Biochemist: What is the target, and what binder do we start from?

Structural biologist: It is a PEP-utilising enzyme mobile domain-containing protein from an Acidimicrobiaceae bacterium, possibly just one domain of it. The site is a mostly helical surface mixing hydrophobic and charged residues, and the binder is a nanobody. Nothing here is measured: structures and binding effects are all computational predictions.

Biochemist: The target sequence is: MEQIGRGDPTYEFGTARGTWRRLEGPGDVLDLMDRGAEGIVAVIRDAGATFLSPIFDELAGVVCTGGTIRSHIGIVSREFRVPGVIAADLSSEPPDGTLVELDGATGTVTRIEP

The starting nanobody, numbered sequentially along its chain, is: QVQLQESGGGLVQAGGSLRLSCAASGTTFSENTMGWYRQAPGKEREFVATINRLGYALYADSVKGRFTISRDNAKNTVYLQMNSLKPEDTAVYYCAVRLRGIPSKKYWGQGTQVTVSS

A model of the two together, with the target as the first chain:
């Protein structure tokens, strides 16, 4: 297992696992809205982003490299109880599809090796 | 069993309007993502519009500003309001549902024909 980043957990969610998916804007969300977002850890840059709204409540988790726990993503993470790590400092970024774990006590993001 | 029944198709002149309806049964409608797709003869089925359980809608670029998807959870029905119709909108229109928690699987209606004459 390899730690790939750390940030501020949005609430105390224990641990959460999902598959890493970098999303940059609304175009990236259409496929997930059509197919569903269960099991996805969405990875975004903008903590004020609203383009996740159509899929947010289905996500396994969210990692945001900006903002604070008071930002929009932090608010909706707590509201929908979707595990979140915000203000994340990523030391590496794995390919999309990589299984990762979020730790709600430490804010660590860990790559899970088969 | 999930069942979808489309209605409201027909023949209309270019510039006209139609409203499609799709009644759903065999599922908890309010929890699901609903969509409209279309297939013209000899072409692949293409995305038109989708609406999630919270009412957030997305549209294909070719129909933005002309088509509006909506849902009525009390009637288990999704609608497609089609305005400013063009001959290229001619197709069989299909209703689809994606069940919450079951990614990548859609259930389809039998379709309703929309024909737009010039």
């Amino acid at each position: 297992m390899e730690q790939i980043g750390r940030g501020d957990p949005t609430y105390e969610f224990g641990t959460a696992r999902g598959t890493w998916r970098r999303l940059e804007g609304p175009g990236d969300v259409l496929d997930l809205m059509d197919r569903g977002a269960e099991g996805i850890v969405a990875v975004i840059r903008d903590a004020g982003a609203t383009f996740l709204s159509p899929i947010f409540d289905e996500l396994a988790g969210v990692v945001c490299t900006g903002g604070t726990i008071r930002s929009h993503i932090g608010i909706v993470s707590r509201e929908f109880r979707v595990p979140g790590v915000i203000a994340a400092d990523l030391s590496s970024e794995p390919p999309d599809g990589t299984l990762v774990e979020l730790d709600g006590a430490t804010g660590t993001v860990t790559r899970i090796e088969p | 069993q999930v069942q979808l029944q489309e209605s409201g198709g027909g023949l209309v002149q270019a510039g006209g309007s139609l409203r499609l309806s799709c009644a759903a049964s065999g599922t908890t409608f309010s929890e699901n993502t609903m969509g409209w797709y279309r297939q013209a003869p000899g072409k692949e089925r293409e995305f038109v519009a989708t609406i999630n359980r919270l009412g957030y809608a997305l549209y294909a670029d070719s129909v933005k500003g002309r088509f509006t998807i909506s849902r009525d959870n009390a009637k288990n029905t999704v609608y497609l309001q089609m305005n400013s119709l063009k001959p290229e909108d001619t197709a069989v229109y299909y209703c689809a549902v994606r069940l919450r928690g079951i990614p990548s699987k859609k259930y389809w209606g039998q379709g309703t024909q929309v024909t737009v004459s010039s």

Frankly, is T50N+N52E in the binder's CDR2 bad news for binding?

Structural biologist: Yes, predicted binding suffers. Neither the start nor this mutant docks convincingly, so no contacts explain the drop. The start remains the parent sequence, our best so far.

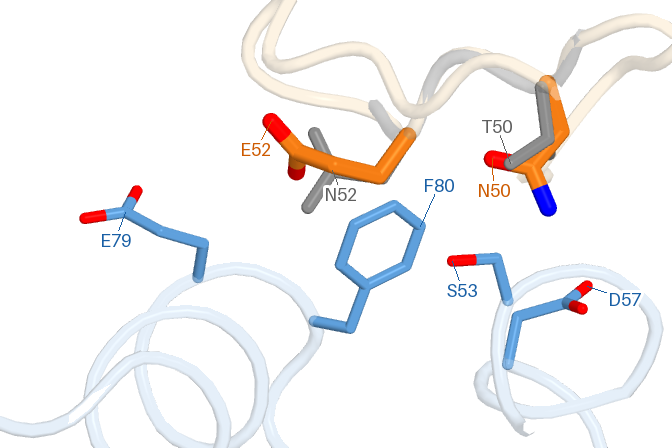
T50N+N52E near target S53, D57, E79 and F80, with the old binder laid onto the new pose, old side chains gray, new ones orange and target residues blue. Here and below, any dashes link polar atoms that lie close in one sampled model; the text goes by what most predictions agree on, which may be fewer bonds.

Biochemist: Is T50S alone expected to increase affinity?

Structural biologist: Yes, an increase is expected. A credible pose appears, with S50 against target M33. Shedding threonine's methyl group may make it easier to accommodate that methionine. This becomes the parent sequence.

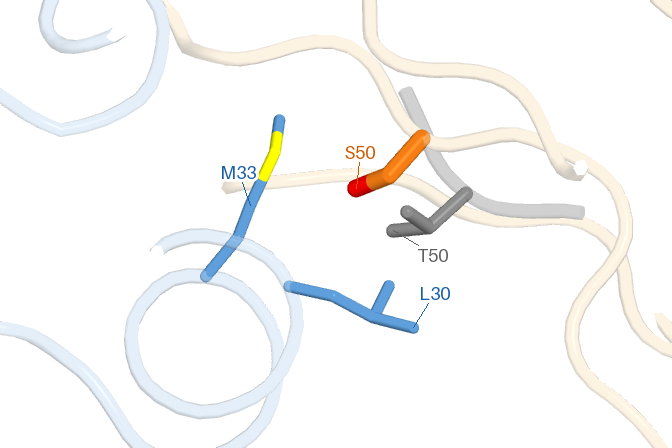
T50S near target L30 and M33.

Biochemist: Say whether P103Y, in CDR3, raises binding.

Structural biologist: It doesn't; it lowers predicted binding. P103 only grazes target R35 and E38, yet with tyrosine the pose becomes uncertain. Proline may matter more for shaping the loop than for contact, so it stays.

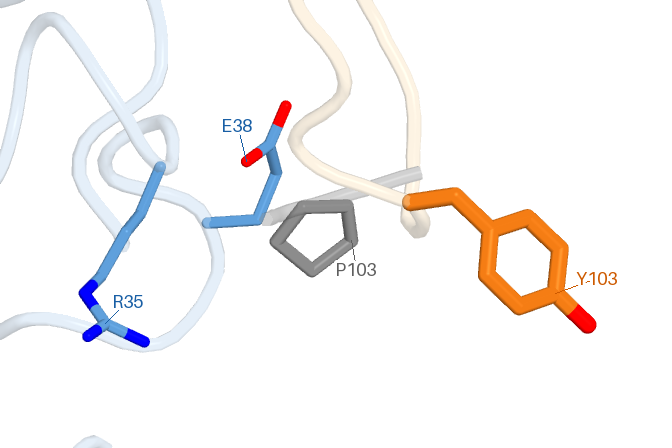
P103Y near target R35 and E38.

Biochemist: Does Y56I+R98Y spell trouble?

Structural biologist: Yes, predicted binding falls sharply, and no reliable pose remains. In the parent sequence, Y56 of CDR2 rests on target S53. R98 of CDR3 hydrogen-bonds to the backbone of target M33 and D34, lies against R35 and G36, and forms a salt bridge with E58. Tyrosine cannot supply that charge, though either substitution could be responsible.

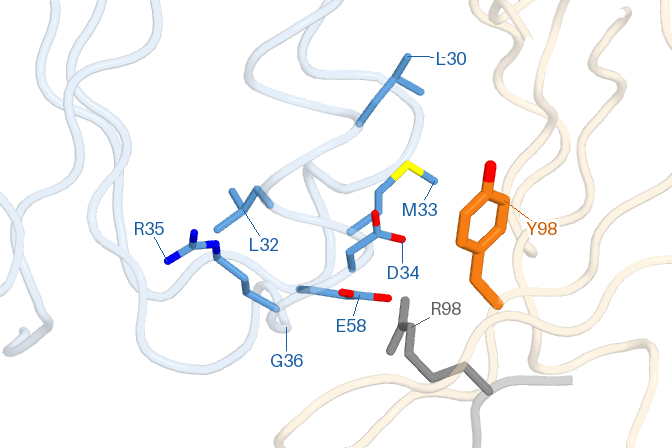
R98Y near target M33, D34, R35, G36 and E58.

Biochemist: Should we expect higher affinity from Y56F?

Structural biologist: No; little change is expected. Phenylalanine rests on target S53 as tyrosine does, although binder L58 loses touch with target V29. The hydroxyl seems dispensable in this pose, but without a gain the parent sequence keeps Y56.

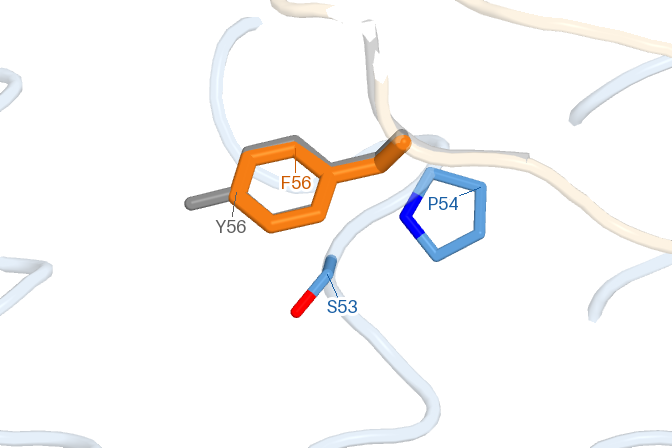
Y56F near target S53 and P54.

Biochemist: Tell me whether L58A+R98N raises binding.

Structural biologist: It doesn't; predicted binding is far weaker, with no dependable pose. L58 of CDR2 covers a hydrophobic patch of target V29, L30, M33 and P54, which alanine is probably too small to fill. Asparagine also lacks arginine's reach and charge for target E58. Neither is kept.

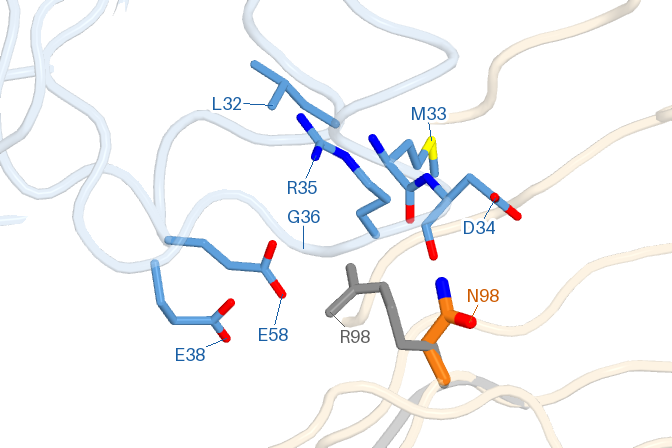
R98N near target M33, D34, R35 and E58, with the mutant laid onto the earlier pose.

Biochemist: Is Y56W+R98M bad news?

Structural biologist: Yes, the predicted loss is large, and the docking turns uncertain. Tryptophan puts a bigger ring where Y56 meets target S53. Methionine retains much of arginine's length but cannot form its salt bridge or backbone hydrogen bonds, suggesting that length alone is insufficient, unless the tryptophan is to blame.

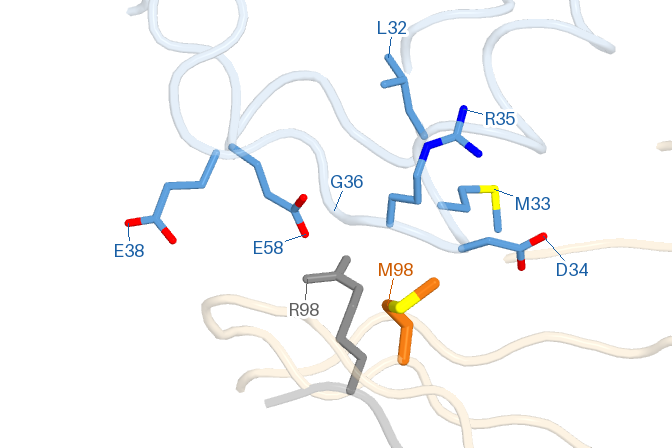
R98M near target M33, D34, R35 and E58.

Biochemist: Is affinity expected to rise with L58I+R98Y?

Structural biologist: No; a steep decrease is expected, again without a trustworthy pose. Isoleucine preserves the hydrophobic character that L58 offers target M33 and its neighbours, so I suspect the loss of R98's polar contacts, though the altered branching could also matter.

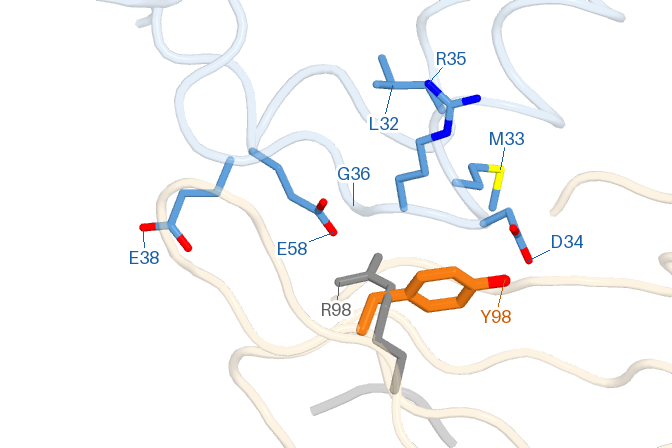
R98Y near target M33, D34, R35 and E58.

Biochemist: Say whether T33K, in CDR1, strengthens binding.

Structural biologist: It doesn't; it greatly weakens predicted binding. Binder T33 sits against target M33, and with lysine no clear pose emerges. A long, charged side chain probably fits poorly against that hydrophobic surface. Threonine stays.

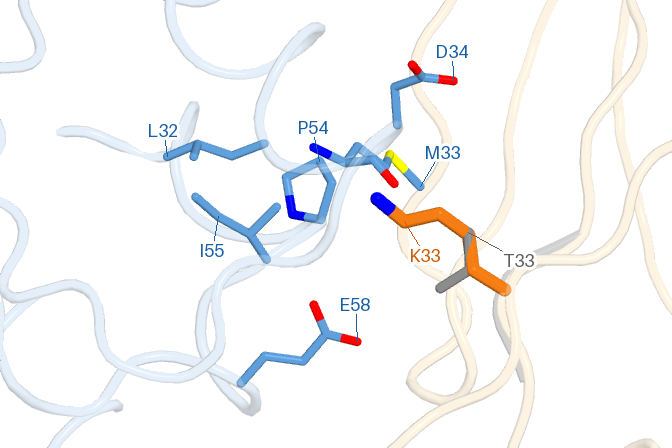
T33K near target M33, P54 and E58, with the mutant laid onto the earlier pose.

Biochemist: Candidly, does G101L in CDR3 hurt?

Structural biologist: Yes, predicted binding suffers. The backbone of G101 hydrogen-bonds to target E38, whereas the mutant has no settled pose. Leucine may crowd that approach or disfavor a bend that glycine allows.

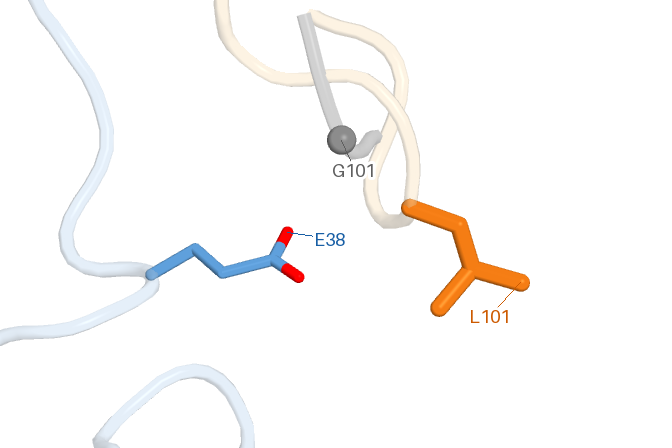
G101L near target E38.

Biochemist: Is R100Y+S104G, in the same loop, expected to increase affinity?

Structural biologist: No; a decrease is expected, and the pose becomes doubtful. R100 binds target D57 through a salt bridge and a hydrogen bond to its backbone, while S104 pairs backbone to backbone with target R35. Tyrosine removes the charge and glycine may loosen the loop, but I cannot separate their effects.

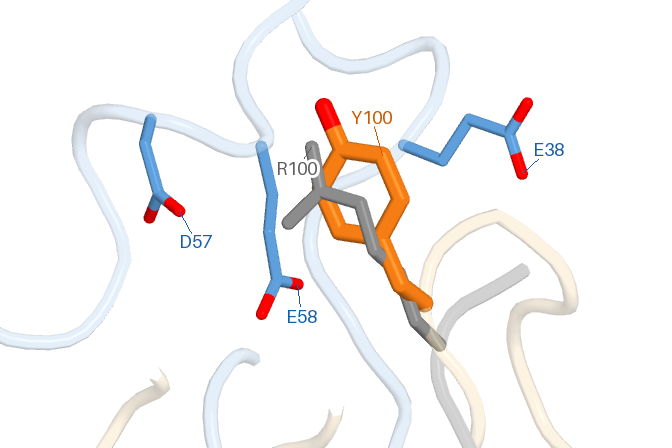
R100Y near target E38, D57 and E58.

Biochemist: Tell me whether N52S raises binding.

Structural biologist: It doesn't; predicted binding is about flat. Serine still touches target P54 but loses asparagine's hydrogen bonds to the backbone of S53 and P54, and binder S104 lets go of target R35. In possible compensation, R98 gains contact with target M33, R100 forms a salt bridge with E38, and I102 leans on E38. The parent sequence keeps N52.

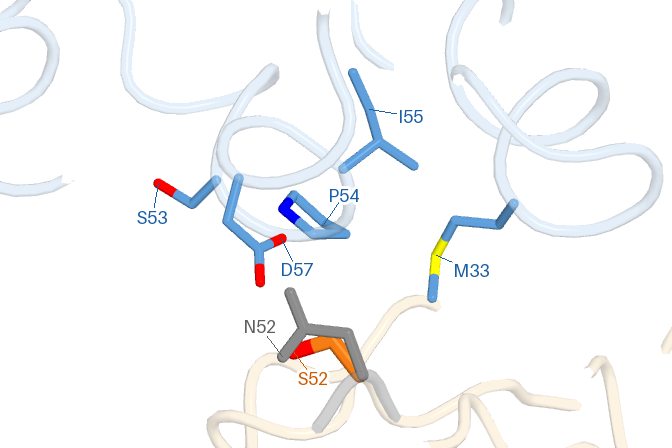
N52S near target S53, P54 and D57.

Biochemist: Is T28I+S104N bad news for binding?

Structural biologist: No, good news: predicted binding rises. Position 28 in CDR1 makes no lasting target contact with either residue, and N104 keeps serine's backbone hydrogen bond to target R35. The contacts don't explain the gain, but both substitutions enter the parent sequence.

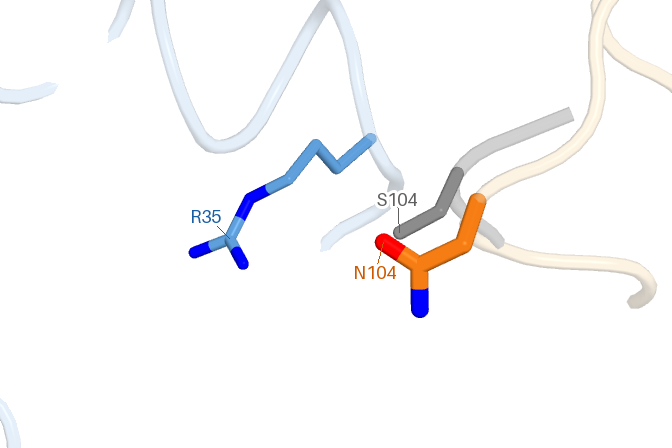
S104N near target R35.

Biochemist: Would you expect N52D+L58W to increase affinity?

Structural biologist: No; a large decrease is expected, with no convincing pose. Aspartate cannot donate hydrogen bonds to the backbone of target S53 and P54 as N52 can. Serine gets by without them, so the added negative charge may matter more, or tryptophan may overfill leucine's place against target V29, L30 and M33.

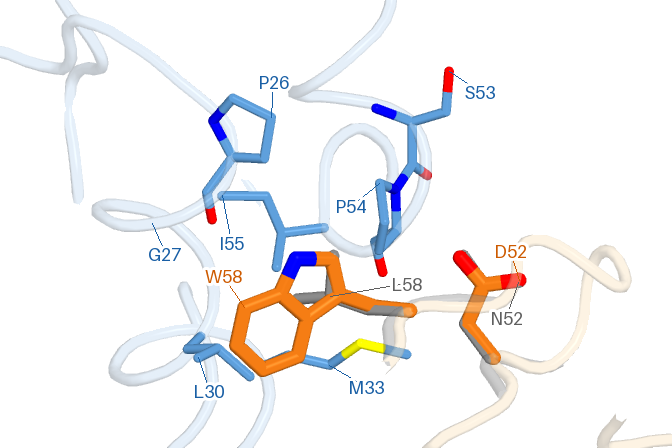
N52D+L58W near target L30, M33, S53 and P54, with the mutant laid onto the earlier pose.

Biochemist: Say whether R98N+G101Y improves binding.

Structural biologist: It doesn't; predicted binding drops steeply and the pose is unresolved. The parent sequence uses R98 to hold target E58 and the M33 backbone, and G101 to reach E38. Losing the charge and crowding the glycine position could both contribute.

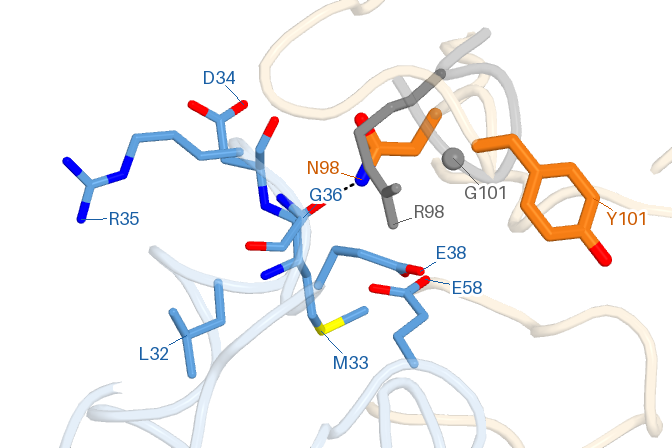
R98N+G101Y near target M33, R35, E38 and E58.

Biochemist: Does binding suffer with S50T+I102L?

Structural biologist: Yes, it is predicted to. The restored threonine touches target M33 just as serine does, while leucine loses the faint contact of CDR3's I102 with target E38. The drop fits the earlier preference for serine, though leucine may share the blame. Neither is kept.

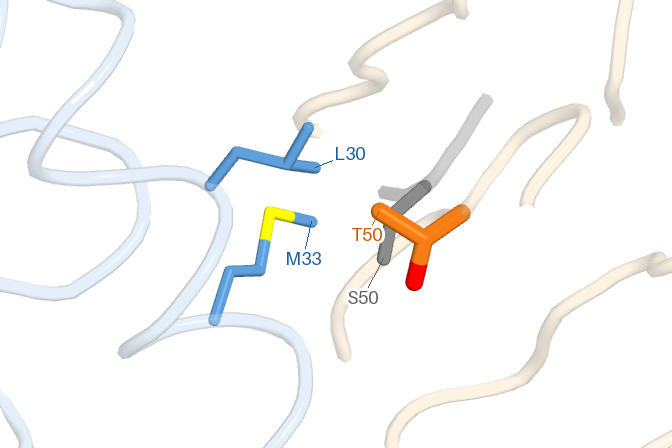
S50T near target L30 and M33.

Biochemist: Is S50R+R98K expected to raise affinity?

Structural biologist: No; a major decrease is expected, without a credible pose. Arginine at 50 brings bulk and charge to where serine meets target M33. Lysine at 98 keeps the charge for target E58 but is shorter, with fewer ways to hydrogen-bond. The pairing leaves open whether lysine alone would serve.

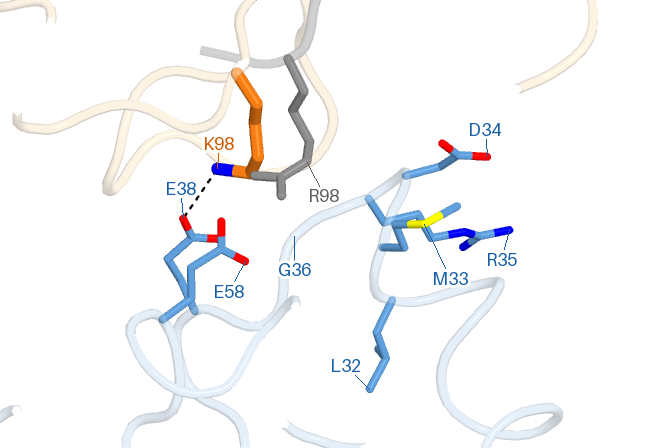
R98K near target M33, D34, R35 and E58.

Biochemist: Tell me whether E31Q+I102P raises binding.

Structural biologist: It does, by a large predicted margin, and both are kept. Position 31 in CDR1 has no steady target contact before or after, and P102 gives up isoleucine's brush with target E38. The pose shifts, however. Binder T33 leaves target M33 to lie against P54 and hydrogen-bond to its backbone, while framework F47 picks up M33. S50 loses M33, and binder Y37 loses its hydrogen bond to target D34. Proline may stiffen CDR3, and glutamine removes a negative charge from a binder facing an acidic site, but neither can be credited alone.

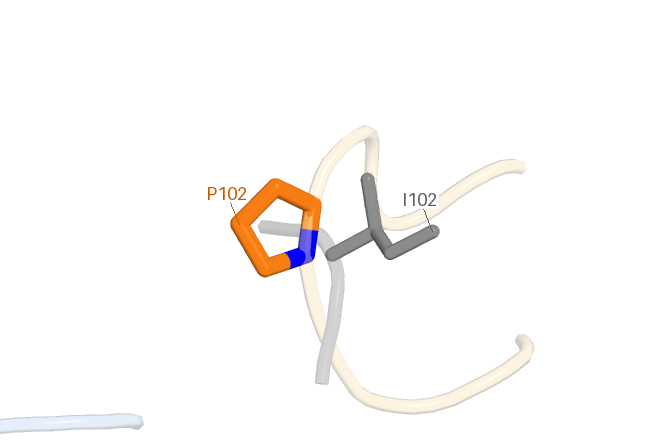
I102P, with no target residue close enough to be drawn.

Biochemist: Which design is best overall?

Structural biologist: That one, carrying T28I+E31Q+T50S+I102P+S104N. It has a confidently modelled interface and is predicted to bind far better than the start.

Its sequence is: QVQLQESGGGLVQAGGSLRLSCAASGTIFSQNTMGWYRQAPGKEREFVASINRLGYALYADSVKGRFTISRDNAKNTVYLQMNSLKPEDTAVYYCAVRLRGPPNKKYWGQGTQVTVSS

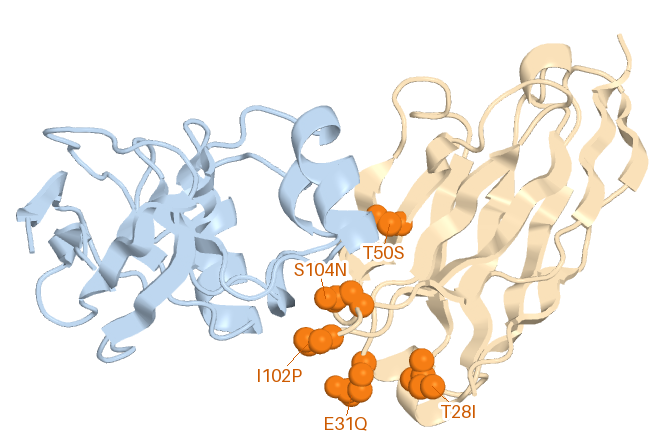
The final complex, with the target pale blue, the binder pale orange and side chains that differ from the start as orange spheres.

Biochemist: So what does this target want from a binder?

Structural biologist: The predictions favor positive side chains facing its acidic residues: binder R98 with target E58, R53 and R100 with D57, and K106 with D34. They also favor hydrogen bonds to its backbone, from binder T33 to P54, N52 to S53, R98 to M33, R100 to D57 and N104 to R35.

Its nonpolar surface takes hydrophobic and aromatic partners. Binder F47 covers target L30 and M33, L58 meets F51 and P54, and L54 lies on E79 and F80. Y56 now sits against target H72, V76, E79 and F80 and hydrogen-bonds to E79, so phenylalanine may no longer be an even trade.

On the binder, the predictions favor serine at 50, glycine at 101 and proline at 103, with Q31 and P102 together apparently helping indirectly. They argue against lysine at 33, bulk at 101 and replacing R98, although that arginine is only ever changed alongside another residue.